Design review: a nanobody against a putative Ixodes microplusin

The target, a putative microplusin from Ixodes ticks: MKALLFTMTALLLCYSSVSLDYCELEYPDLHKWAVCVGLHSSVNLRTRILEVGKTLSCRNFLCTFGKFCLEGSPDMVLPVHFTAERIAELVTLWKECNLGN

The starting nanobody: QVQLQESGGGLVQPGGSLRLSCAASGSNFILYDAGWYRQAPGKQREQVATIKASGRTKYADSVKGRFTISRDNAKNTVYLQMNSLKPEDTAVYYCNALVITDSDSGDDSWGQGTQVTVSS

Computed backbone of the complex, before any changes:
């Protein structure tokens, strides 16, 4: 009982530490985020974003990430479109592309 | 290219209700963060309620508990349900939204406004 409770608590804290909430950015920073992902993503990630973007009738990453925000929060939407490896890269880019810091 | 059109305004007695709609039309766009603003004669335009693309809302203190903003993303429409209306709610109500297109950065778009008059 205690071990299960501690495990669930640790998982919840883990989720908090990897949250990438680009949907809460003000628009200029959302735009910068989308541009930065386009410039710095691997070919594997970039190709997948373009694939998903085409299904959404999007010609750029700003449109694609914007439509993701209309679908729901990044925690719920990104796993629908991306593998865990691709999401881990997005988390890395979130840290690297935070232009305000 | 993208047009915002408000509707649902009119004359109503104090204590009454109105529902405003803001419909966006155009091609290849996203209606992102949106809001309702109002302007009474001789006063500055003020924020009434906002709703983010995620659905998160904020309200001016003067309307909390009486007004509800909502959105239907499939219809590209934003709503303002106004209950328990008071004479001080009399104003022209404007819809505003950040509109994102395929080919451009997003830009604020404004509707033409709809008159709400609350009088006995």
């Amino acid at each position: 009982m205690k071990a299960l409770l501690f495990t669930m608590t640790a998982l919840l804290l883990c989720y908090s530490s990897v949250s990438l909430d680009y949907c809460e950015l003000e628009y200029p920073d959302l735009h910068k985020w989308a541009v930065c992902v386009g410039l710095h993503s691997s070919v594997n990630l970039r190709t997948r974003i373009l694939e998903v973007g085409k299904t959404l009738s999007c010609r750029n990453f700003l449109c694609t990430f914007g439509k993701f925000c209309l679908e729901g929060s990044p925690d719920m939407v990104l796993p629908v479109h991306f593998t865990a490896e691709r999401i881990a890269e997005l988390v890395t880019l979130w840290k690297e592309c935070n232009l305000g810091n | 290219q993208v047009q915002l059109q408000e509707s649902g305004g009119g004359l109503v007695q104090p204590g009454g209700s109105l529902r405003l709609s803001c419909a966006a039309s155009g091609s290849n766009f996203i209606l992102y963060d949106a809001g309702w603003y109002r302007q009474a004669p001789g006063k500055q335009r003020e924020q009434v309620a906002t709703i983010k693309a995620s659905g998160r809302t904020k309200y001016a203190d003067s309307v909390k508990g009486r007004f509800t903003i909502s959105r239907d993303n499939a219809k590209n429409t934003v709503y303002l349900q106004m209950n328990s209306l008071k004479p001080e709610d009399t104003a022209v109500y404007y819809c505003n939204a950040l509109v994102i297109t395929d080919s451009d950065s997003g830009d604020d778009s404004w509707g033409q406004g709809t008159q709400v008059t609350v009088s006995s």

The site is largely helical. The nanobody's CDR1 lies against target Leu30 and the stretch from Cys63 to Leu70, CDR2 meets the target's acidic Glu24, and CDR3 reaches target Tyr27, Arg59, Asn60 and Leu62. Numbering is sequential along each chain, without an antibody scheme.

All structures and effects described here are computed predictions of the interface, not measurements. Each mutant is made from the working design, initially the starting nanobody, and its mutations are kept only where stated.

1. D102N and G106R change CDR3, where Asp102 rests against target Arg59 and makes a backbone hydrogen bond to target Asn60, and the Gly106 backbone bonds to target Tyr27. Given both mutations, binding is expected to be essentially unaltered. The mutant cannot be placed reliably on the target, so contacts offer no explanation.

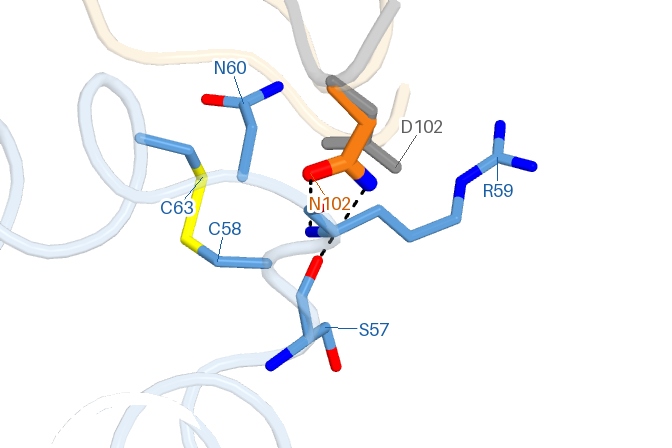
D102N beside target Arg59 and Asn60, with the old side chain gray, the new one orange and target residues blue. Each close-up shows one of several predicted models, with close polar atoms joined by dashes; a bond that most other predictions lack is treated as absent in the text.

2. Y32F removes the hydroxyl from a CDR1 ring touching target Leu30, Gly66 and Cys69, while K52L replaces a CDR2 lysine lying against target Glu24. Versus the working design, this mutant is predicted to be the weaker binder. Its pose is uncertain. Losing either polar group could be responsible.

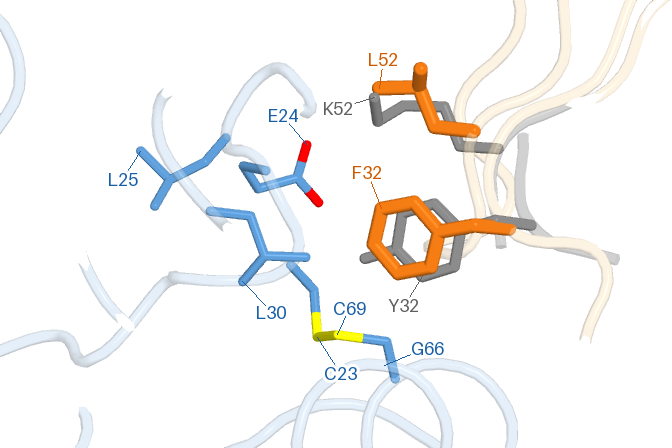
Y32F and K52L with target Glu24, Leu30, Gly66 and Cys69.

3. S103I puts a branched hydrophobic side chain in place of a CDR3 serine that only grazes target Arg59 and Asn60. For binding, the mutation is predicted to be neutral. No dependable pose emerges, though the serine's marginal role may explain the tolerance.

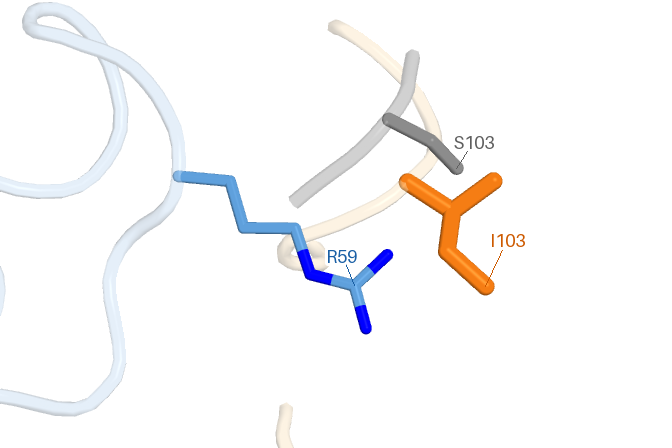
S103I with target Arg59.

4. D33E lengthens a CDR1 acid that has no stable target contact, and A53V enlarges a CDR2 alanine that scarcely reaches target Cys69 and Leu70. Once both are made, the modelled interaction is greatly strengthened, and this mutant becomes the working design. Val53 now packs against those two residues, plausibly burying more nonpolar surface, whereas Glu33 sits near the like charge of target Glu26. Elsewhere, binder Asn28 gains hydrogen bonds to target Lys67 and the Ser57 backbone. Binder Tyr32 trades its packing on target Gly66 and Cys69 for a bond to the target's Leu25 backbone. The valine looks the likelier contributor, but this pair alone cannot establish that.

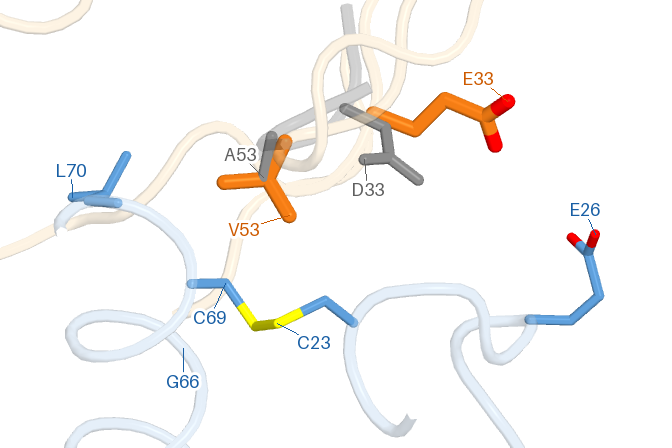
A53V and D33E with target Glu26, Cys69 and Leu70.

5. I100V shortens a CDR3 side chain touching target Tyr27 and Leu62, and G106S replaces the glycine whose backbone bonds to that tyrosine. Were the binder to take on both, the expected result would be little change in binding. Val100 keeps both partners, and Ser106 leans on the tyrosine in place of the bond. The isoleucine's extra carbon appears dispensable.

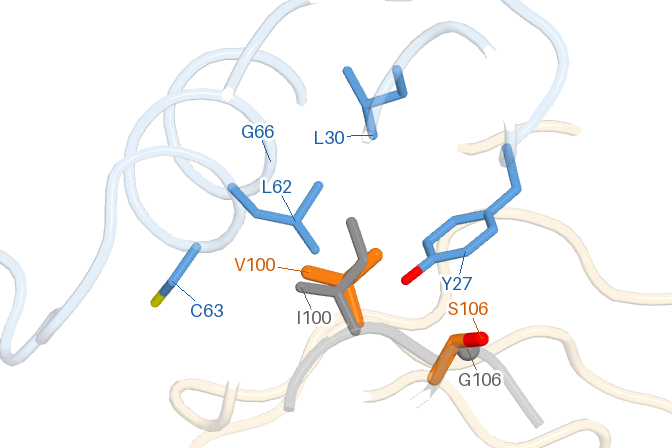
I100V and G106S with target Tyr27 and Leu62.

6. S105D and G106V alter CDR3 neighbours: Ser105 brushes target Tyr27, and Gly106 bonds to it through the backbone. Against the working design, the pair likely loses on predicted binding. Asp105 finds no lasting partner, and Val106 packs against the tyrosine without the bond. Ser106 gives up that bond harmlessly in the previous mutant, so the added charge or valine's restricted backbone may matter more.

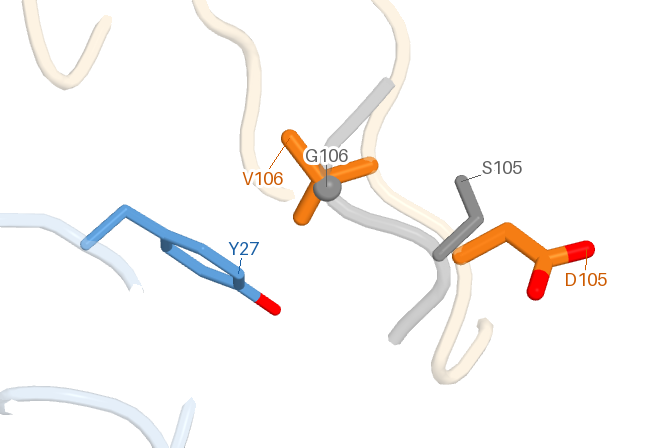
G106V and S105D with target Tyr27.

7. S54E replaces a CDR2 serine hydrogen-bonded to target Glu24, and D104P replaces a CDR3 aspartate whose backbone bonds to target Tyr27. Given these mutations, the model expects diminished binding. Both bonds disappear: Glu54 lies against target Cys23 and Glu24, and Pro104 only skims target Tyr27 and His31. Repulsion between the acids is a plausible cause, as is proline's constraint on the loop.

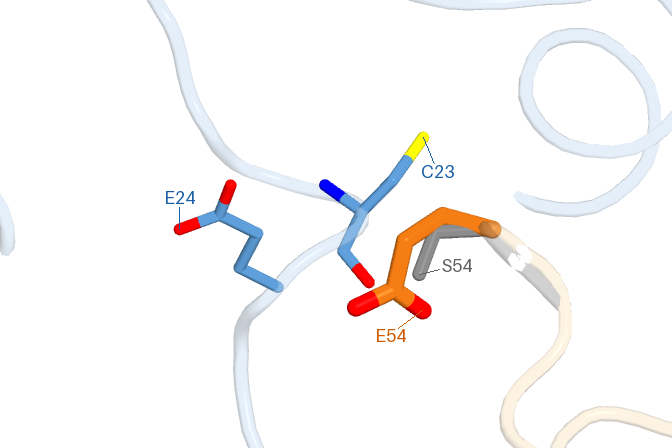
S54E with target Cys23 and Glu24.

8. D104E lengthens that same aspartate, whose backbone bonds to target Tyr27. Versus the working design, the mutant is modelled as an about equally good binder. Glu104 loses the bond and makes only glancing contact with target Tyr27 and His31. This suggests that losing the bond is not enough to explain the previous result.

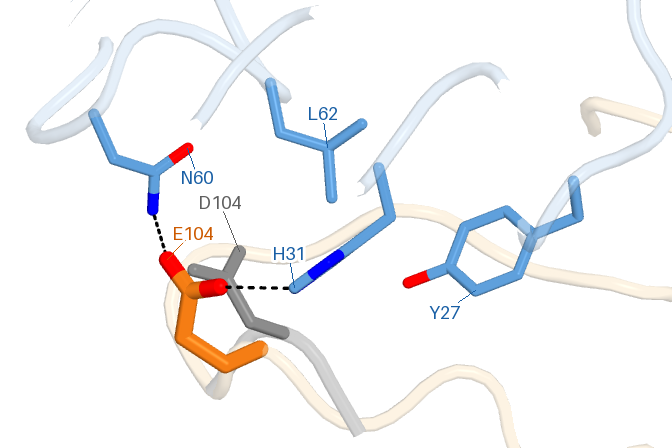
D104E with target Tyr27 and His31.

9. R56S removes a CDR2 arginine that forms a salt bridge with target Glu24. For binding to the target, the mutation is computed to be beneficial, and it joins the working design. Ser56 hydrogen-bonds to the same glutamate. A short donor may satisfy the acid at less cost than ordering and desolvating a long arginine, although the contacts alone do not explain the gain.

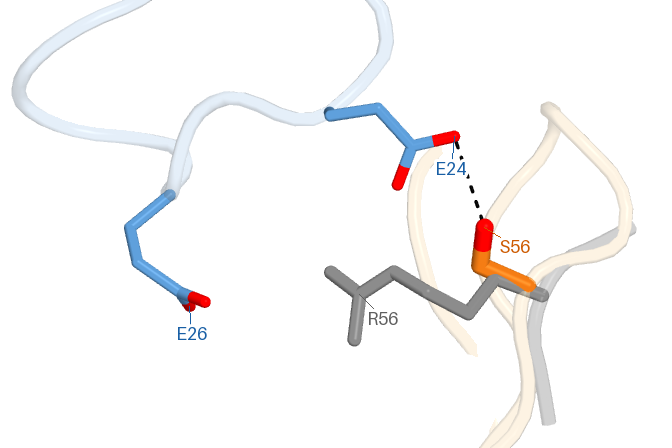
R56S with target Glu24 and Glu26.

10. V53A restores the original alanine where the CDR2 valine packs against target Cys69 and Leu70. Once it is made, the predicted interaction is undermined. Ala53 hardly reaches either residue. This reversal isolates the valine's contribution, which probably comes from its two methyl groups covering a nonpolar patch.

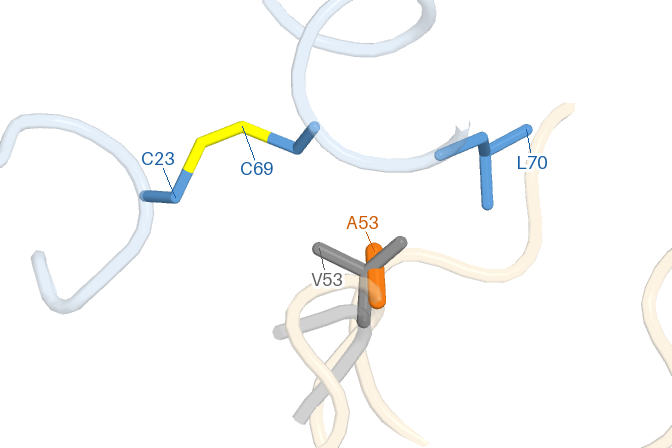
V53A with target Cys23, Cys69 and Leu70.

11. K52N shortens and neutralizes the CDR2 lysine, which now both touches target Glu24 and forms a salt bridge with target Glu26. Were the binder to adopt it, the predicted result would be weaker binding. Asn52 hydrogen-bonds to Glu24, but the bridge is gone. Positive charge seems useful here, perhaps partly because binder Glu33 also lies near target Glu26.

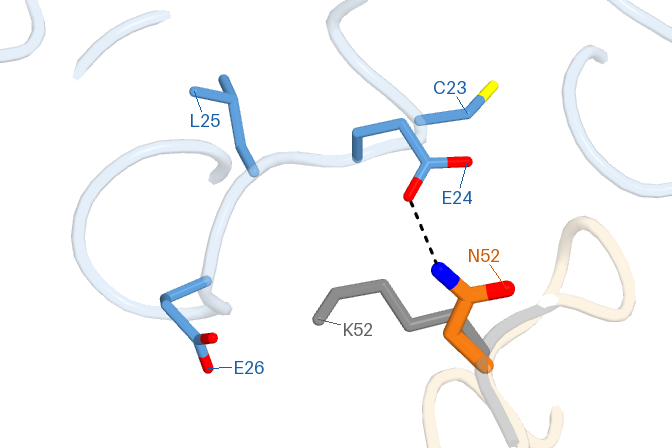
K52N with target Glu24 and Glu26.

12. S105G removes the side chain of a CDR3 serine in faint contact with target Tyr27. Against the working design, it likely ties on computed binding. Gly105 remains just as peripheral, suggesting that the serine hydroxyl contributes little.

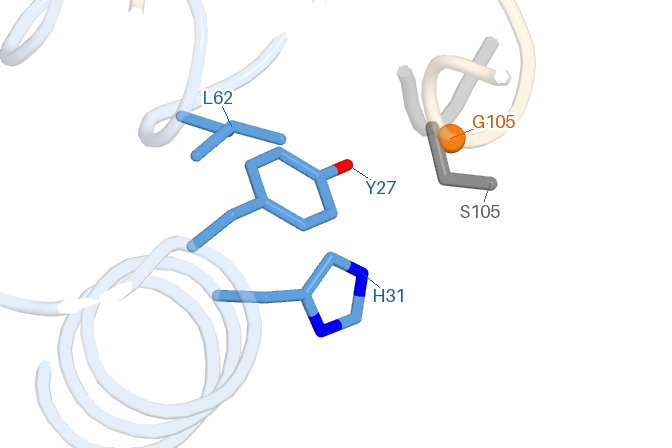
S105G with target Tyr27, His31 and Leu62.

13. I100P and G106H change CDR3, where Ile100 contacts target Tyr27 and Leu62, and Gly106 now only grazes the tyrosine. Given this pair, the model expects sharply diminished binding. Pro100 retains both contacts and His106 settles against the tyrosine, but binder Asp102 loses its backbone bond to target Asn60. Proline may distort the loop, though the histidine could share the blame.

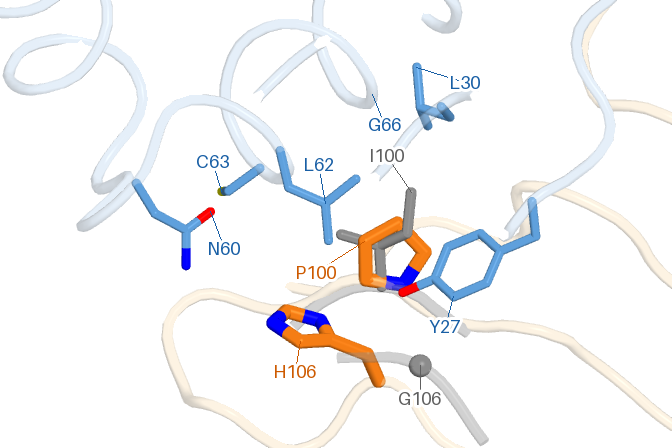
I100P and G106H with target Tyr27, Asn60 and Leu62.

14. I30E replaces a CDR1 isoleucine lying against target Cys63, Gly66, Lys67 and Leu70, while S105D replaces the serine at the edge of target Tyr27. Versus the working design, this is predicted to be a far weaker binder. There is no trustworthy pose to inspect. Burying a carboxylate against a mostly nonpolar helix face could be costly, but Asp105 also appears in an earlier losing pair.

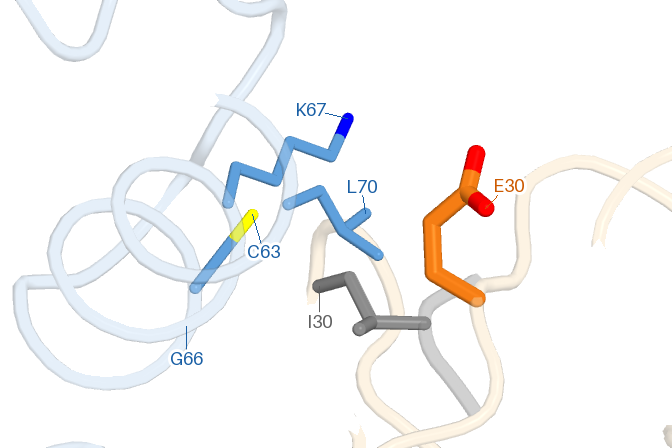
I30E with target Cys63, Gly66, Lys67 and Leu70.

15. N28G removes the CDR1 amide bonded to target Lys67 and the Ser57 backbone, and K52R replaces the lysine engaging target Glu24 and Glu26. For binding, the combination is predicted to be highly detrimental. Gly28 holds no stable contact, and binder Ile30 loses touch with target Cys63. Arg52 keeps the salt bridge and bonds to the target backbone at Glu24 and Leu25. The missing asparagine is therefore the likelier cause, although neither mutation is tested alone.

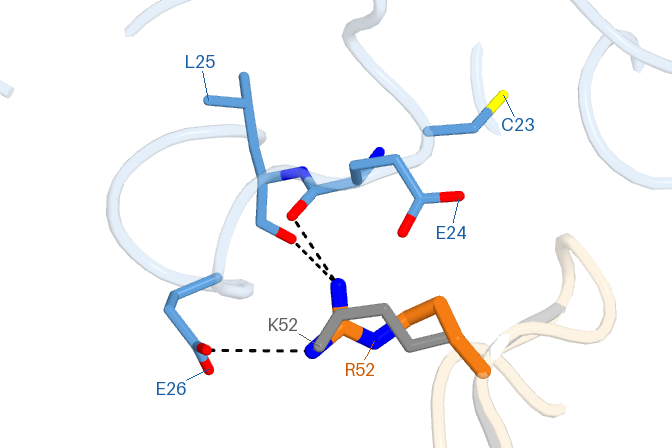
K52R with target Glu24, Leu25 and Glu26.

16. I30T and I100T replace two isoleucines, the first against target Cys63, Gly66, Lys67 and Leu70, the second against target Tyr27 and Leu62. Once both are made, the modelled interaction is strengthened, and both are kept. Thr30 retains target Gly66 and Leu70, and Thr100 retains target Leu62. Binder Tyr32 gains packing on target Cys23, while the backbones of binder Val99 and Thr101 gain bonds to target Tyr27 and Asn60, respectively. Threonine is branched like isoleucine but smaller, which may let the loops settle closer. The credit belongs to the pair.

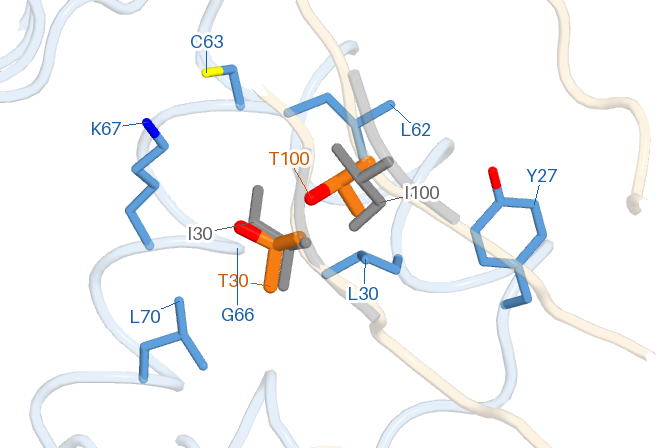
I30T and I100T with target Tyr27, Leu62, Gly66 and Leu70.

This last mutant is the best design overall. It carries I30T, D33E, A53V, R56S and I100T, has a confidently modelled interface, and is predicted to bind far better than the starting nanobody.

Its sequence: QVQLQESGGGLVQPGGSLRLSCAASGSNFTLYEAGWYRQAPGKQREQVATIKVSGSTKYADSVKGRFTISRDNAKNTVYLQMNSLKPEDTAVYYCNALVTTDSDSGDDSWGQGTQVTVSS

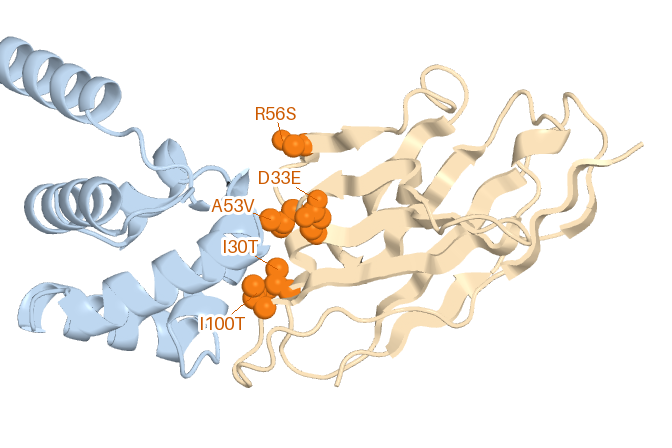
The final complex, with the target pale blue, the binder pale orange and side chains that differ from the start as orange spheres.

At the target's acidic Glu24 and Glu26, the predictions favor small hydroxyl donors at binder positions 54 and 56 and a positive charge at 52, with binder Lys58 also bridging to Glu26. Along the target helix, they favor valine at binder position 53 against Cys69 and Leu70, and appear to favor an asparagine at 28 bonding to Lys67 and the nearby Ser57 backbone. Binder Tyr32 supplies both aromatic packing and hydrogen bonds to the target backbone at Tyr22, Cys23 and Leu25. The value of binder Glu33 remains unresolved.

The predictions also favor compact threonines at binder positions 30 and 100 together, with a CDR3 backbone able to bond to target Tyr27 and Asn60. Binder Asp102 ends up in a salt bridge with target Arg59, while positions 103 to 106 tolerate several substitutions without gain. The clearest things to avoid are shrinking binder Val53 and neutralizing Lys52. On the less certain evidence of paired mutations, the predictions also disfavor acids at binder positions 30, 54 and 105, proline at 100 or 104, valine or histidine at 106, and removal of the Asn28 amide or the Tyr32 hydroxyl.